# Designing an antibody Fv against AcpK

The target was the bacterial polyketide biosynthesis acyl-carrier protein AcpK.

Target sequence: MKREEILPLIHEAIVEVLPELDGHDFQETDSLDALGANSMDRAEIVMIVLEAMNLEIPLVDTFGPQNLGELARHLADKTAVAR

Starting Fv, numbered sequentially along each chain: VH: QVQLVQSGAEVKKPGSSVKVSCKASGYTFRFYSIHWVRQAPGQGLEWIGYILPRYSYAEYNQKFKDKATITADESTNTAYMELSSLRSEDTAVYYCARRRGGLAYWGQGTLVTVSS VL: DIQMTQSPSTLSASVGDRVTITCSASSSVSAIHWYQQKPGKAPKLLIYTTDKLESGVPARFSGSGSGTEFTLTISSLQPDDFATYYCHQDRRLPITFGQGTKVEVK

In silico complex, binder last:
């Protein structure tokens, strides 16, 4: 999956976990922390995105990205190497 | 519809253990955390911990870290909480719950009574 | 740990009264949630994220606040509203609840 396809999945997952953000204008430079997501929220958001991508990787392999754009890029790179 | 159905009431002796179940339906179980909350008779609500079923990853309120063990079984869409070394102070109703905004979905509660 | 303190602990009121319950956090939180609980029942979510009304909850319930001070208001108390109310924060672990406010018949 390409980064451009993953970004909408991330936005949908954010709204599913944090319904107060419905209608929010997400930017690639937004961080989950600044949007109000704690560690539990982040884990749930990522789990929904991974399932939508049909990607089975450990949660720890999703750590590192500092914003939504980096997260989408990071997950896209994981599809290139996943088996 | 999202439903959380818990196991029935338990009467236990001090020093024993109990395992409470929480069967989820109406949503994709592995996507969402399951939280455990207790309420002692006449008291308020206390958060025990949660589990991420996809990863079998649990986090605990430090108060309950040596008391509770939270697990999940994706094949049956069921979360479990085991309480060990039961004491009379562990007598409470135990709830499982799932978030959507706040804790939007609750099990019916499981009364655990610890008496000699 | 963030302690949540509700005021008052008990409130006597009549049908038709405006009821206000406050919740104070020991340090700033970005949002809180409110629950109603009746004897023998699980808590029921009323307000999430400070001021968002949960589906199926009557419009007489509202929430407000920011930082460390939050308020639940019932604009005109109804017979169904005699219950215990809890505030709740889940922004920092451990998740914590207020001690509860019992709203009872005057």
């Amino acid at each position: 999956m390409k980064r451009e396809e993953i970004l909408p999945l991330i936005h949908e997952a954010i709204v599913e976990v944090l319904p107060e953000l419905d209608g929010h204008d997400f930017q690639e430079t937004d961080s989950l922390d600044a949007l109000g997501a704690n560690s539990m929220d982040r884990a749930e958001i990522v789990m929904i995105v991974l399932e939508a991508m049909n990607l089975e990787i450990p949660l720890v392999d999703t750590f590192g990205p500092q914003n939504l754009g980096e997260l989408a890029r990071h997950l896209a790179d994981k599809t290139a190497v996943a088996r | 519809q999202v439903q959380l159905v818990q196991s029935g009431a338990e009467v236990k002796k001090p020093g024993s253990s109990v395992k409470v179940s929480c069967k989820a339906s109406g949503y994709t179980f592995r996507f969402y955390s399951i939280h455990w909350v207790r309420q002692a008779p006449g008291q308020g609500l206390e958060w025990i911990g949660y589990i991420l079923p996809r990863y079998s990853y649990a986090e605990y309120n430090q108060k309950f870290k040596d008391k509770a063990t939270i697990t999940a079984d994706e094949s049956t869409n069921t979360a479990y909480m085991e309480l060990s070394s039961l004491r009379s102070e562990d007598t409470a109703v135990y709830y499982c719950a799932r978030r959507r905004g706040g804790l939007a979905y609750w099990g019916q509660g499981t009364l655990v009574t610890v008496s000699s | 740990d963030i302690q949540m303190t509700q005021s008052p602990s008990t409130l006597s009121a009549s049908v038709g009264d405006r009821v206000t319950i406050t919740c104070s956090a020991s340090s700033s939180v970005s949002a809180i949630h409110w629950y109603q609980q009746k004897p023998g029942k699980a808590p029921k979510l009323l307000i999430y994220t400070t001021d968002k009304l949960e589906s199926g909850v009557p419009a007489r319930f509202s929430g407000s606040g920011s930082g460390t001070e939050f308020t639940l208001t019932i604009s005109s108390l109804q017979p169904d509203d005699f219950a215990t109310y809890y505030c709740h924060q889940d922004r920092r672990l451990p998740i914590t609840f207020g001690q509860g406010t019992k709203v009872e018949v005057k």

All structures and binding effects here were predicted from computer models of the interface, and none was measured.

## The loop margins and the target's glutamates

The first candidate combined VH P53I in CDR-H2 with VL A31S in CDR-L1, where neither original residue had a steady contact with AcpK. The pair was predicted to be beneficial and became the parent sequence, the running best against which the next candidate was judged. Neither new side chain settled against the target, although VL Lys52 gained a contact with target Glu20. The contacts do not explain the gain, and neither mutation can be credited alone.

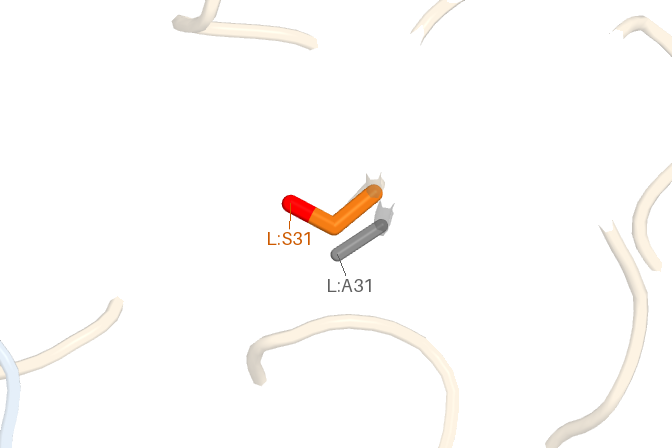
The site of VL A31S, with no target residue near enough to draw; close-ups show the old side chain in gray, the new one in orange and target residues in blue. Each close-up shows one of several predicted models, with close polar atoms joined by dashes; the discussion ignores those that don't recur across predictions.

VH R100L replaced a CDR-H3 arginine that rested against target Pro19. This candidate was predicted to bind much worse. Leucine lay against target Glu16 instead, and hydrogen bonds were lost from the VH Ser33 backbone to target Glu44 and from VL Thr49 to target Glu20. A neutral, greasy side chain probably suited these acidic surroundings poorly.

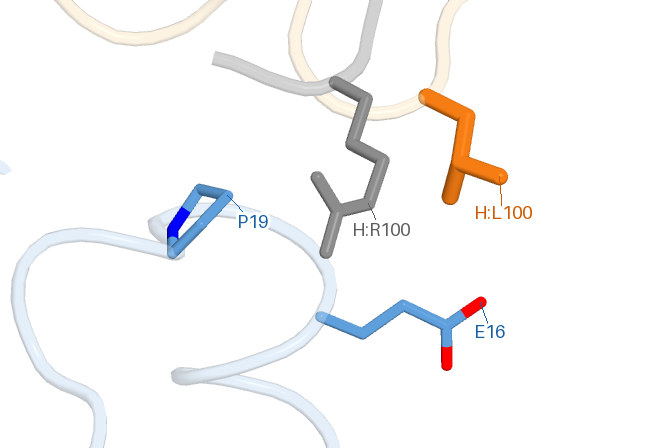
VH R100L with target Glu16 and Pro19.

In CDR-H1, VH R30Y exchanged an arginine that formed salt bridges with target Glu51 and Glu56. The mutation was predicted to be deleterious. Tyrosine only grazed target Met47 and Glu51, and its uncharged ring presumably could not make up for the lost ion pairs.

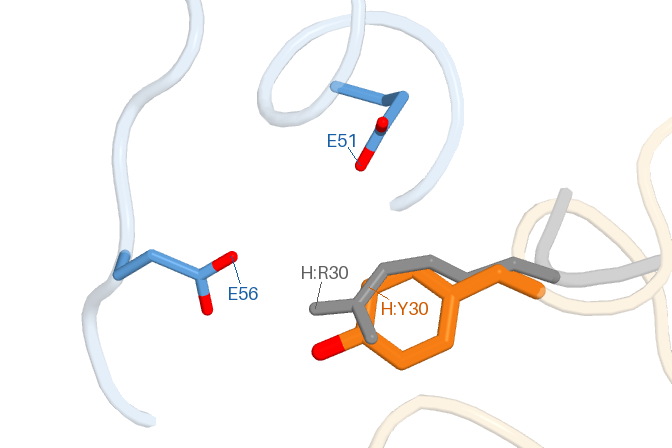
VH R30Y with target Glu51 and Glu56.

VH Y32R made the opposite swap in the same loop, where tyrosine hydrogen-bonded to target Glu16 and touched Ile48. It was predicted to be advantageous and joined the parent sequence. Arginine kept the Ile48 contact and formed salt bridges with target Glu16 and Glu44. It likely suited the site because its hydrocarbon stem could lie against isoleucine while its charged tip reached the carboxylates.

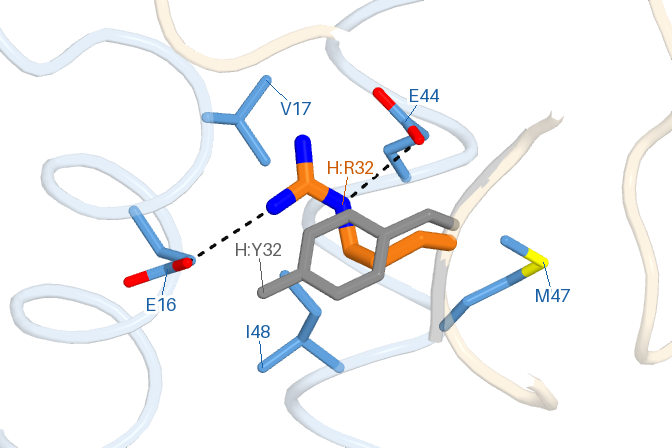
VH Y32R with target Glu16, Val17, Glu44, Met47 and Ile48.

## Around Met40, Glu44 and CDR-H3

VH H35R put arginine in place of a CDR-H1 histidine that touched target Met40. The candidate was predicted to bind worse. Arg35 formed a salt bridge with target Glu44, but VH Arg32 lost its own bridge to that residue, VH Ser33 lost its backbone hydrogen bond to it, and VH Arg99 left target Met40. The added charge seems to have competed for a glutamate that was already well served.

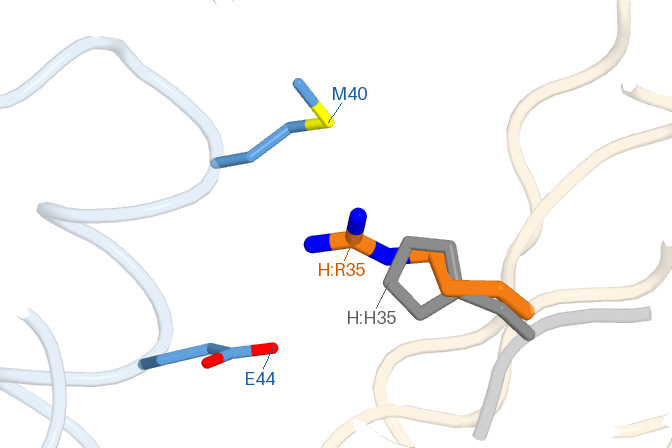
VH H35R with target Met40 and Glu44.

VH Arg99, in CDR-H3, lay along target Met40 and formed salt bridges with Asp41 and Glu44. Changing it with R99L was predicted to be damaging. Leucine barely reached Met40 and offered nothing to either acid, suggesting that this position needs both length and positive charge.

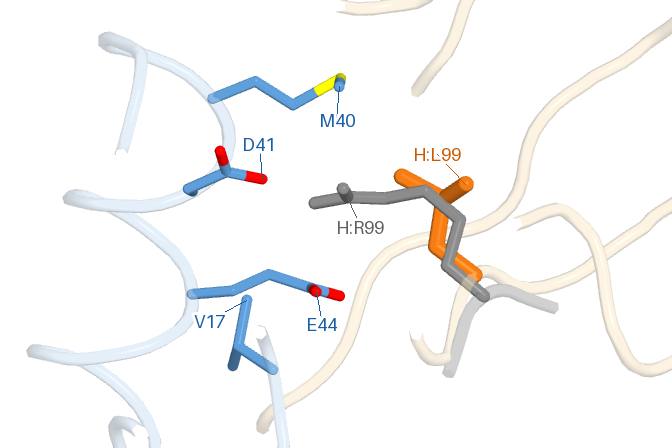
VH R99L with target Val17, Met40, Asp41 and Glu44.

VH G101I added a side chain to a CDR-H3 glycine that only brushed target Val17 and Pro19. The effect was predicted to be strongly deleterious. Isoleucine made contact with Pro19, but VH Arg100 lost its hold there. The salt bridge from VH Arg98 to target Glu16 also disappeared, as did the hydrogen bond from VH Tyr55 to the target Ile57 backbone. The branched residue may have crowded the loop or denied it a shape available to glycine.

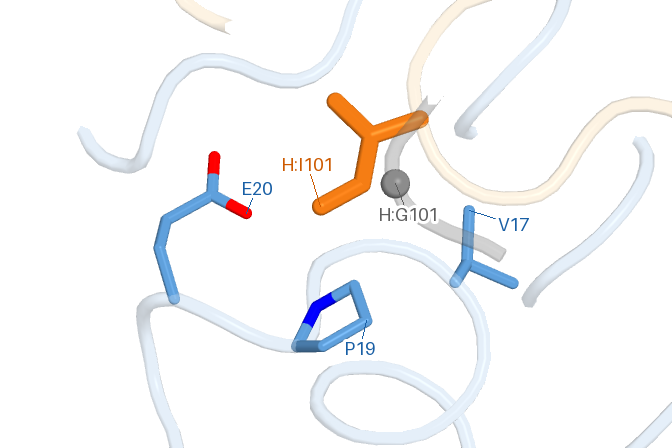
VH G101I with target Val17, Pro19 and Glu20.

## The flanks at Leu59 and Pro19

VH R32Y/Y55L restored the original tyrosine at position 32 and altered CDR-H2. Arg32 had paired with target Glu16 and Glu44, while Tyr55 had covered target Met47, Pro58 and Leu59 and hydrogen-bonded to the Ile57 backbone. Together the mutations were predicted to be severely damaging. Tyr32 managed a hydrogen bond to Glu16, and Leu55 kept only the Met47 and Leu59 contacts. The earlier comparison at position 32 suggests that the reversion caused part of the loss, and the missing ring and hydroxyl at 55 may have added to it.

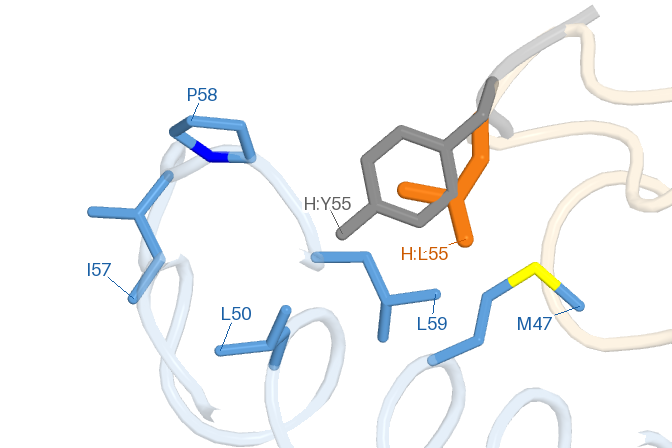
VH Y55L with target Met47, Leu50, Ile57, Pro58 and Leu59.

In CDR-L2, VL T49I replaced a threonine that both touched and hydrogen-bonded to target Glu20. This candidate was predicted to bind far worse. Isoleucine stayed against Glu20 without the hydrogen bond, while VL Tyr48 lost contact with that glutamate and VH Arg100 with target Pro19. Both side chains are β-branched, so the likely problem was a larger, nonpolar group where a hydroxyl had met the carboxylate.

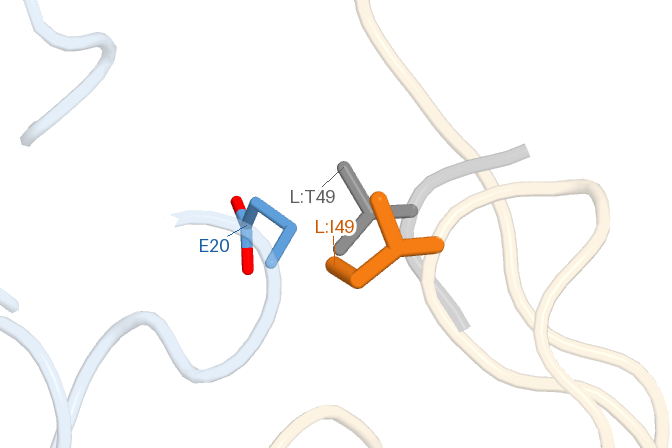
VL T49I with target Glu20.

VH Y55F/R99I removed the hydroxyl from the tyrosine bonded to the target Ile57 backbone, along with the arginine paired with target Asp41 and Glu44. The combination was predicted to be highly deleterious. Phe55 contacted target Met47, Leu50 and Leu59 but made no hydrogen bond, and Ile99 merely skimmed target Met40. The lost polar interactions probably mattered, though the cost cannot be divided between the mutations.

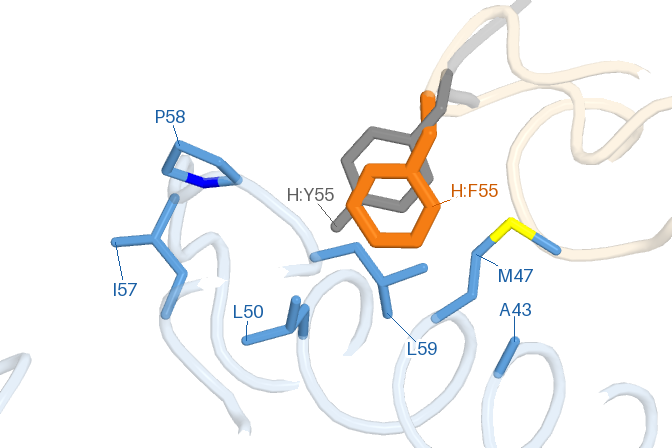
VH Y55F with target Ala43, Met47, Leu50, Ile57, Pro58 and Leu59.

VH R100T tried a small polar residue in place of the arginine beside target Pro19. It was predicted to bind worse. Threonine made only glancing contact with target Glu16. VH Arg32 switched from target Glu16 and Glu44 to Glu51, which VH Arg30 released. Together with the leucine result, this suggests that arginine's reach and charge helped keep the neighboring loops in position.

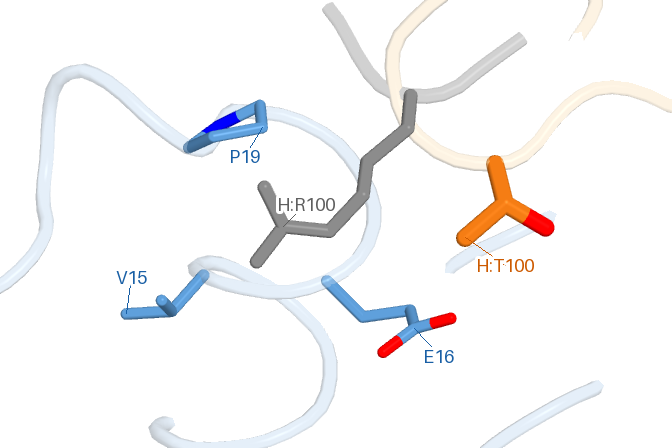
VH R100T with target Val15, Glu16 and Pro19.

VH Y55I/VL Y48M changed a tyrosine on each flank: the CDR-H2 residue spanning target Met47 and Ile57 to Leu59, and a framework residue against target Pro19 and Glu20. Binding was predicted to be much worse. Ile55 retained only Leu59 and Met48 only Pro19, while VH His35 and Arg99 lost contact with target Met40. The aromatic rings probably covered surfaces that their replacements could not, but neither mutation was tested alone.

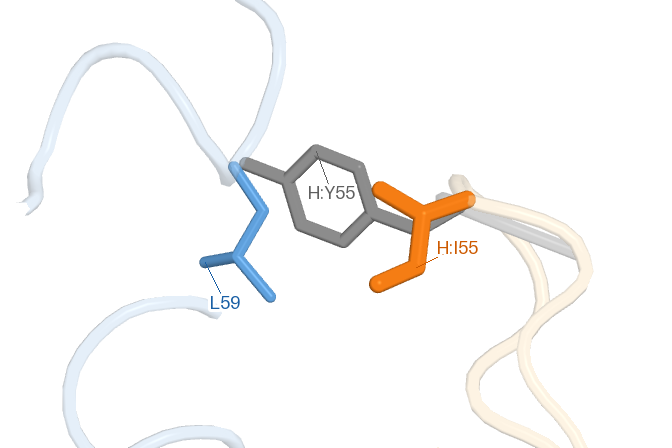
VH Y55I with target Leu59, with the old binder laid onto the new pose.

## CDR-H1 along the Glu44 to Glu51 helix

VH R32S shortened the arginine that linked target Glu16 and Glu44 and leaned on Ile48. The mutation was predicted to be very damaging. Serine scarcely touched target Met47. VH Thr28 gained a hydrogen bond to target Glu51, but VH Arg30 and Arg54 lost their salt bridges to it. Serine apparently supplied neither the bulk that tyrosine and arginine shared nor the charge that set arginine apart.

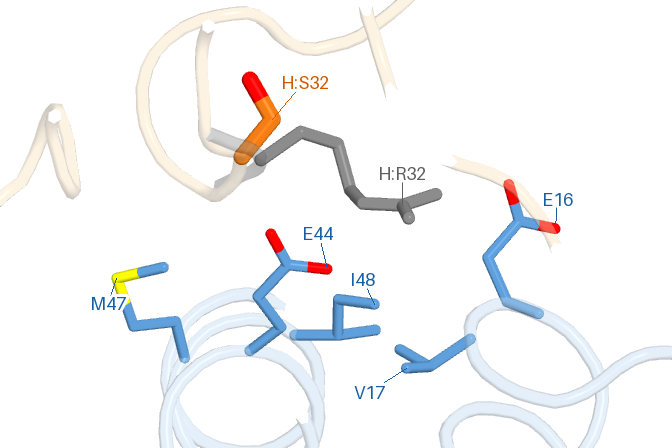
VH R32S with target Glu16, Val17, Glu44, Met47 and Ile48.

VH R30N put a neutral amide in place of the arginine paired with target Glu51 and Glu56. It was predicted to be deleterious. Asparagine hydrogen-bonded to target Glu16 instead, and VH Arg32 traded Glu16 and Glu44 for Glu51. As with tyrosine, losing the charge was the likely cost, and here the loop appears to have shifted as well.

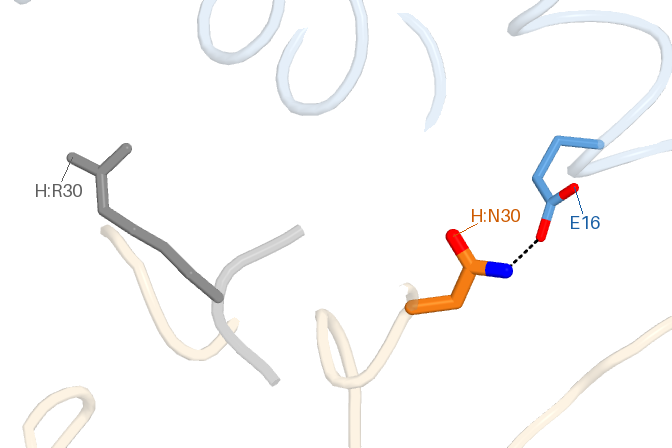
VH R30N with target Glu16, with the old binder laid onto the new pose.

VH Ser33 held target Glu44 through both its backbone and its hydroxyl. The S33F candidate was predicted to bind worse. Phenylalanine kept the backbone bond and touched target Met40, Ala43 and Glu44, but the side-chain hydrogen bond was gone. VH His35, Leu52 and Arg54 also lost contact with target Met40, Ala43 and Leu50, respectively. The ring seems to have gained its contacts at its neighbors' expense.

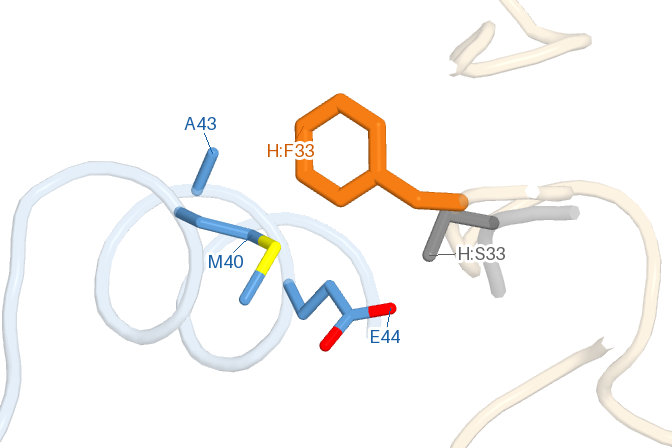
VH S33F with target Met40, Ala43 and Glu44.

## The surface around Met40 and Met47

VH L52R/R99N introduced arginine at a CDR-H2 leucine lying against target Ala43 and Met47, and removed the arginine serving target Met40, Asp41 and Glu44. The pair was predicted to be damaging. Arg52 kept leucine's contacts without finding a salt bridge, and Asn99 barely reached Glu44. Losing Arg99 could account for the result, as R99L suggests, so the effect of L52R remains uncertain.

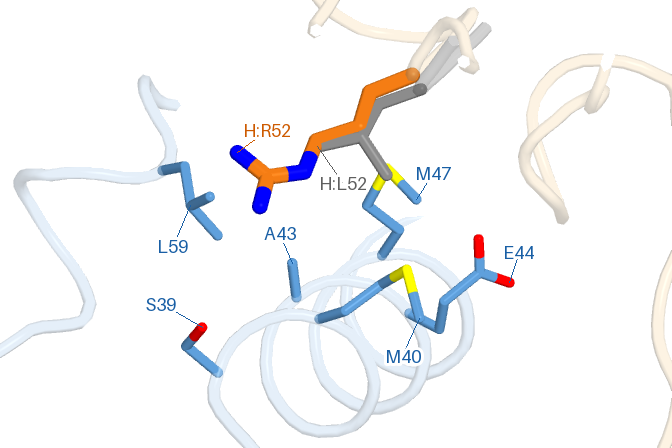
VH L52R with target Ser39, Met40, Ala43, Glu44, Met47 and Leu59.

VH Y50F took the hydroxyl off a CDR-H2 tyrosine that rested against target Met40. The change was predicted to be neutral, and the parent sequence stayed as it was. Phenylalanine made the same contact, which suggests that the ring did the work here.

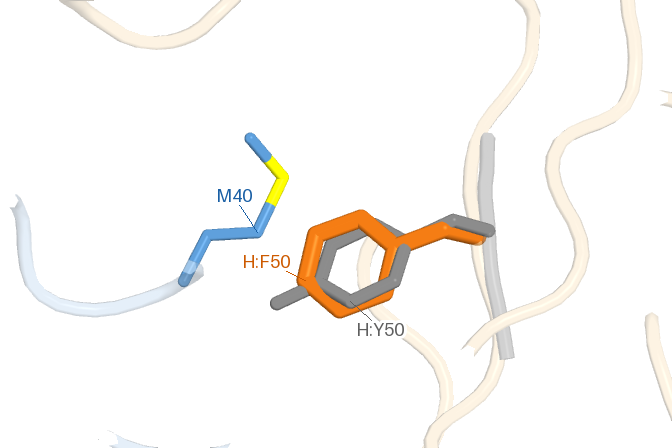
VH Y50F with target Met40.

VH F31S replaced a CDR-H1 phenylalanine that contacted target Met47, Ile48 and Glu51. It was predicted to be beneficial and was carried forward. Serine still touched Ile48 and Glu51. VH Thr28 gained a contact with target Glu51, and VL Asp90 gained one with target Met40 as VH His35 lost its own. A smaller residue may have let the loop settle more comfortably, though the contacts do not clearly explain the gain.

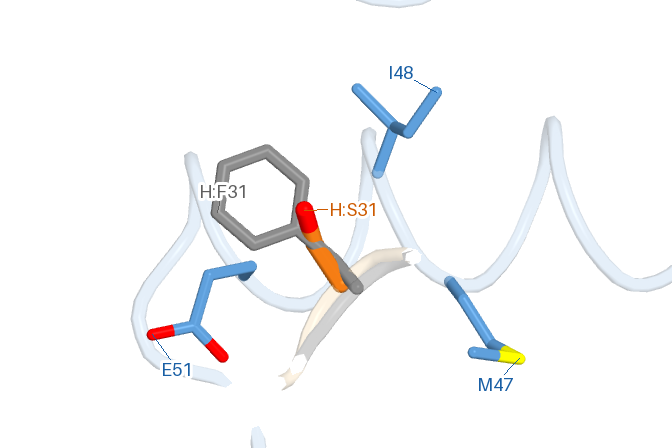
VH F31S with target Met47, Ile48 and Glu51.

## What AcpK wants from a binder

The best design carried VH F31S/Y32R/P53I and VL A31S. It was predicted to bind far better than the starting Fv, with a confidently modelled interface.

Final sequence: VH: QVQLVQSGAEVKKPGSSVKVSCKASGYTFRSRSIHWVRQAPGQGLEWIGYILIRYSYAEYNQKFKDKATITADESTNTAYMELSSLRSEDTAVYYCARRRGGLAYWGQGTLVTVSS VL: DIQMTQSPSTLSASVGDRVTITCSASSSVSSIHWYQQKPGKAPKLLIYTTDKLESGVPARFSGSGSGTEFTLTISSLQPDDFATYYCHQDRRLPITFGQGTKVEVK

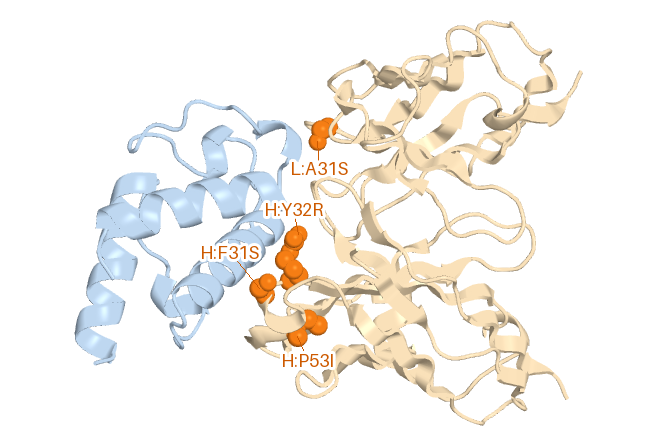
The whole final complex, with the target in pale blue, the binder in pale orange and side chains that differ from the start as orange spheres.

Above all, the predictions favor well-placed arginines against this acidic surface. VH Arg30 paired with target Glu51 and Glu56, VH Arg32 with Glu16 and Glu44, and VH Arg99 with Asp41 and Glu44. VH Arg100 lay against target Pro19 and, in the final model, also paired with Glu16. VH Arg54, VH Arg98 and VL Arg91 made further salt bridges but were never varied.

Among these charges, the predictions favor small hydroxyl-bearing residues at VH 33 and VL 49, facing target Glu44 and Glu20. They also favor glycine at VH 101, whose backbone bonded to that of target Val17 in the final model, and serine over phenylalanine at VH 31. Either tyrosine or phenylalanine served at VH 50 against target Met40. Tyrosine looks worth keeping at VH 55, over the target's Met47, Pro58 and Leu59, and at VL 48, although both were changed only alongside other mutations.

The predictions argue against neutralizing the arginines at VH 30, 32, 99 and 100, adding bulk at VH 33 or 101, making VL 49 hydrophobic, or crowding target Glu44 with another arginine from VH 35. A new contact was of little use when it displaced those already holding the interface together.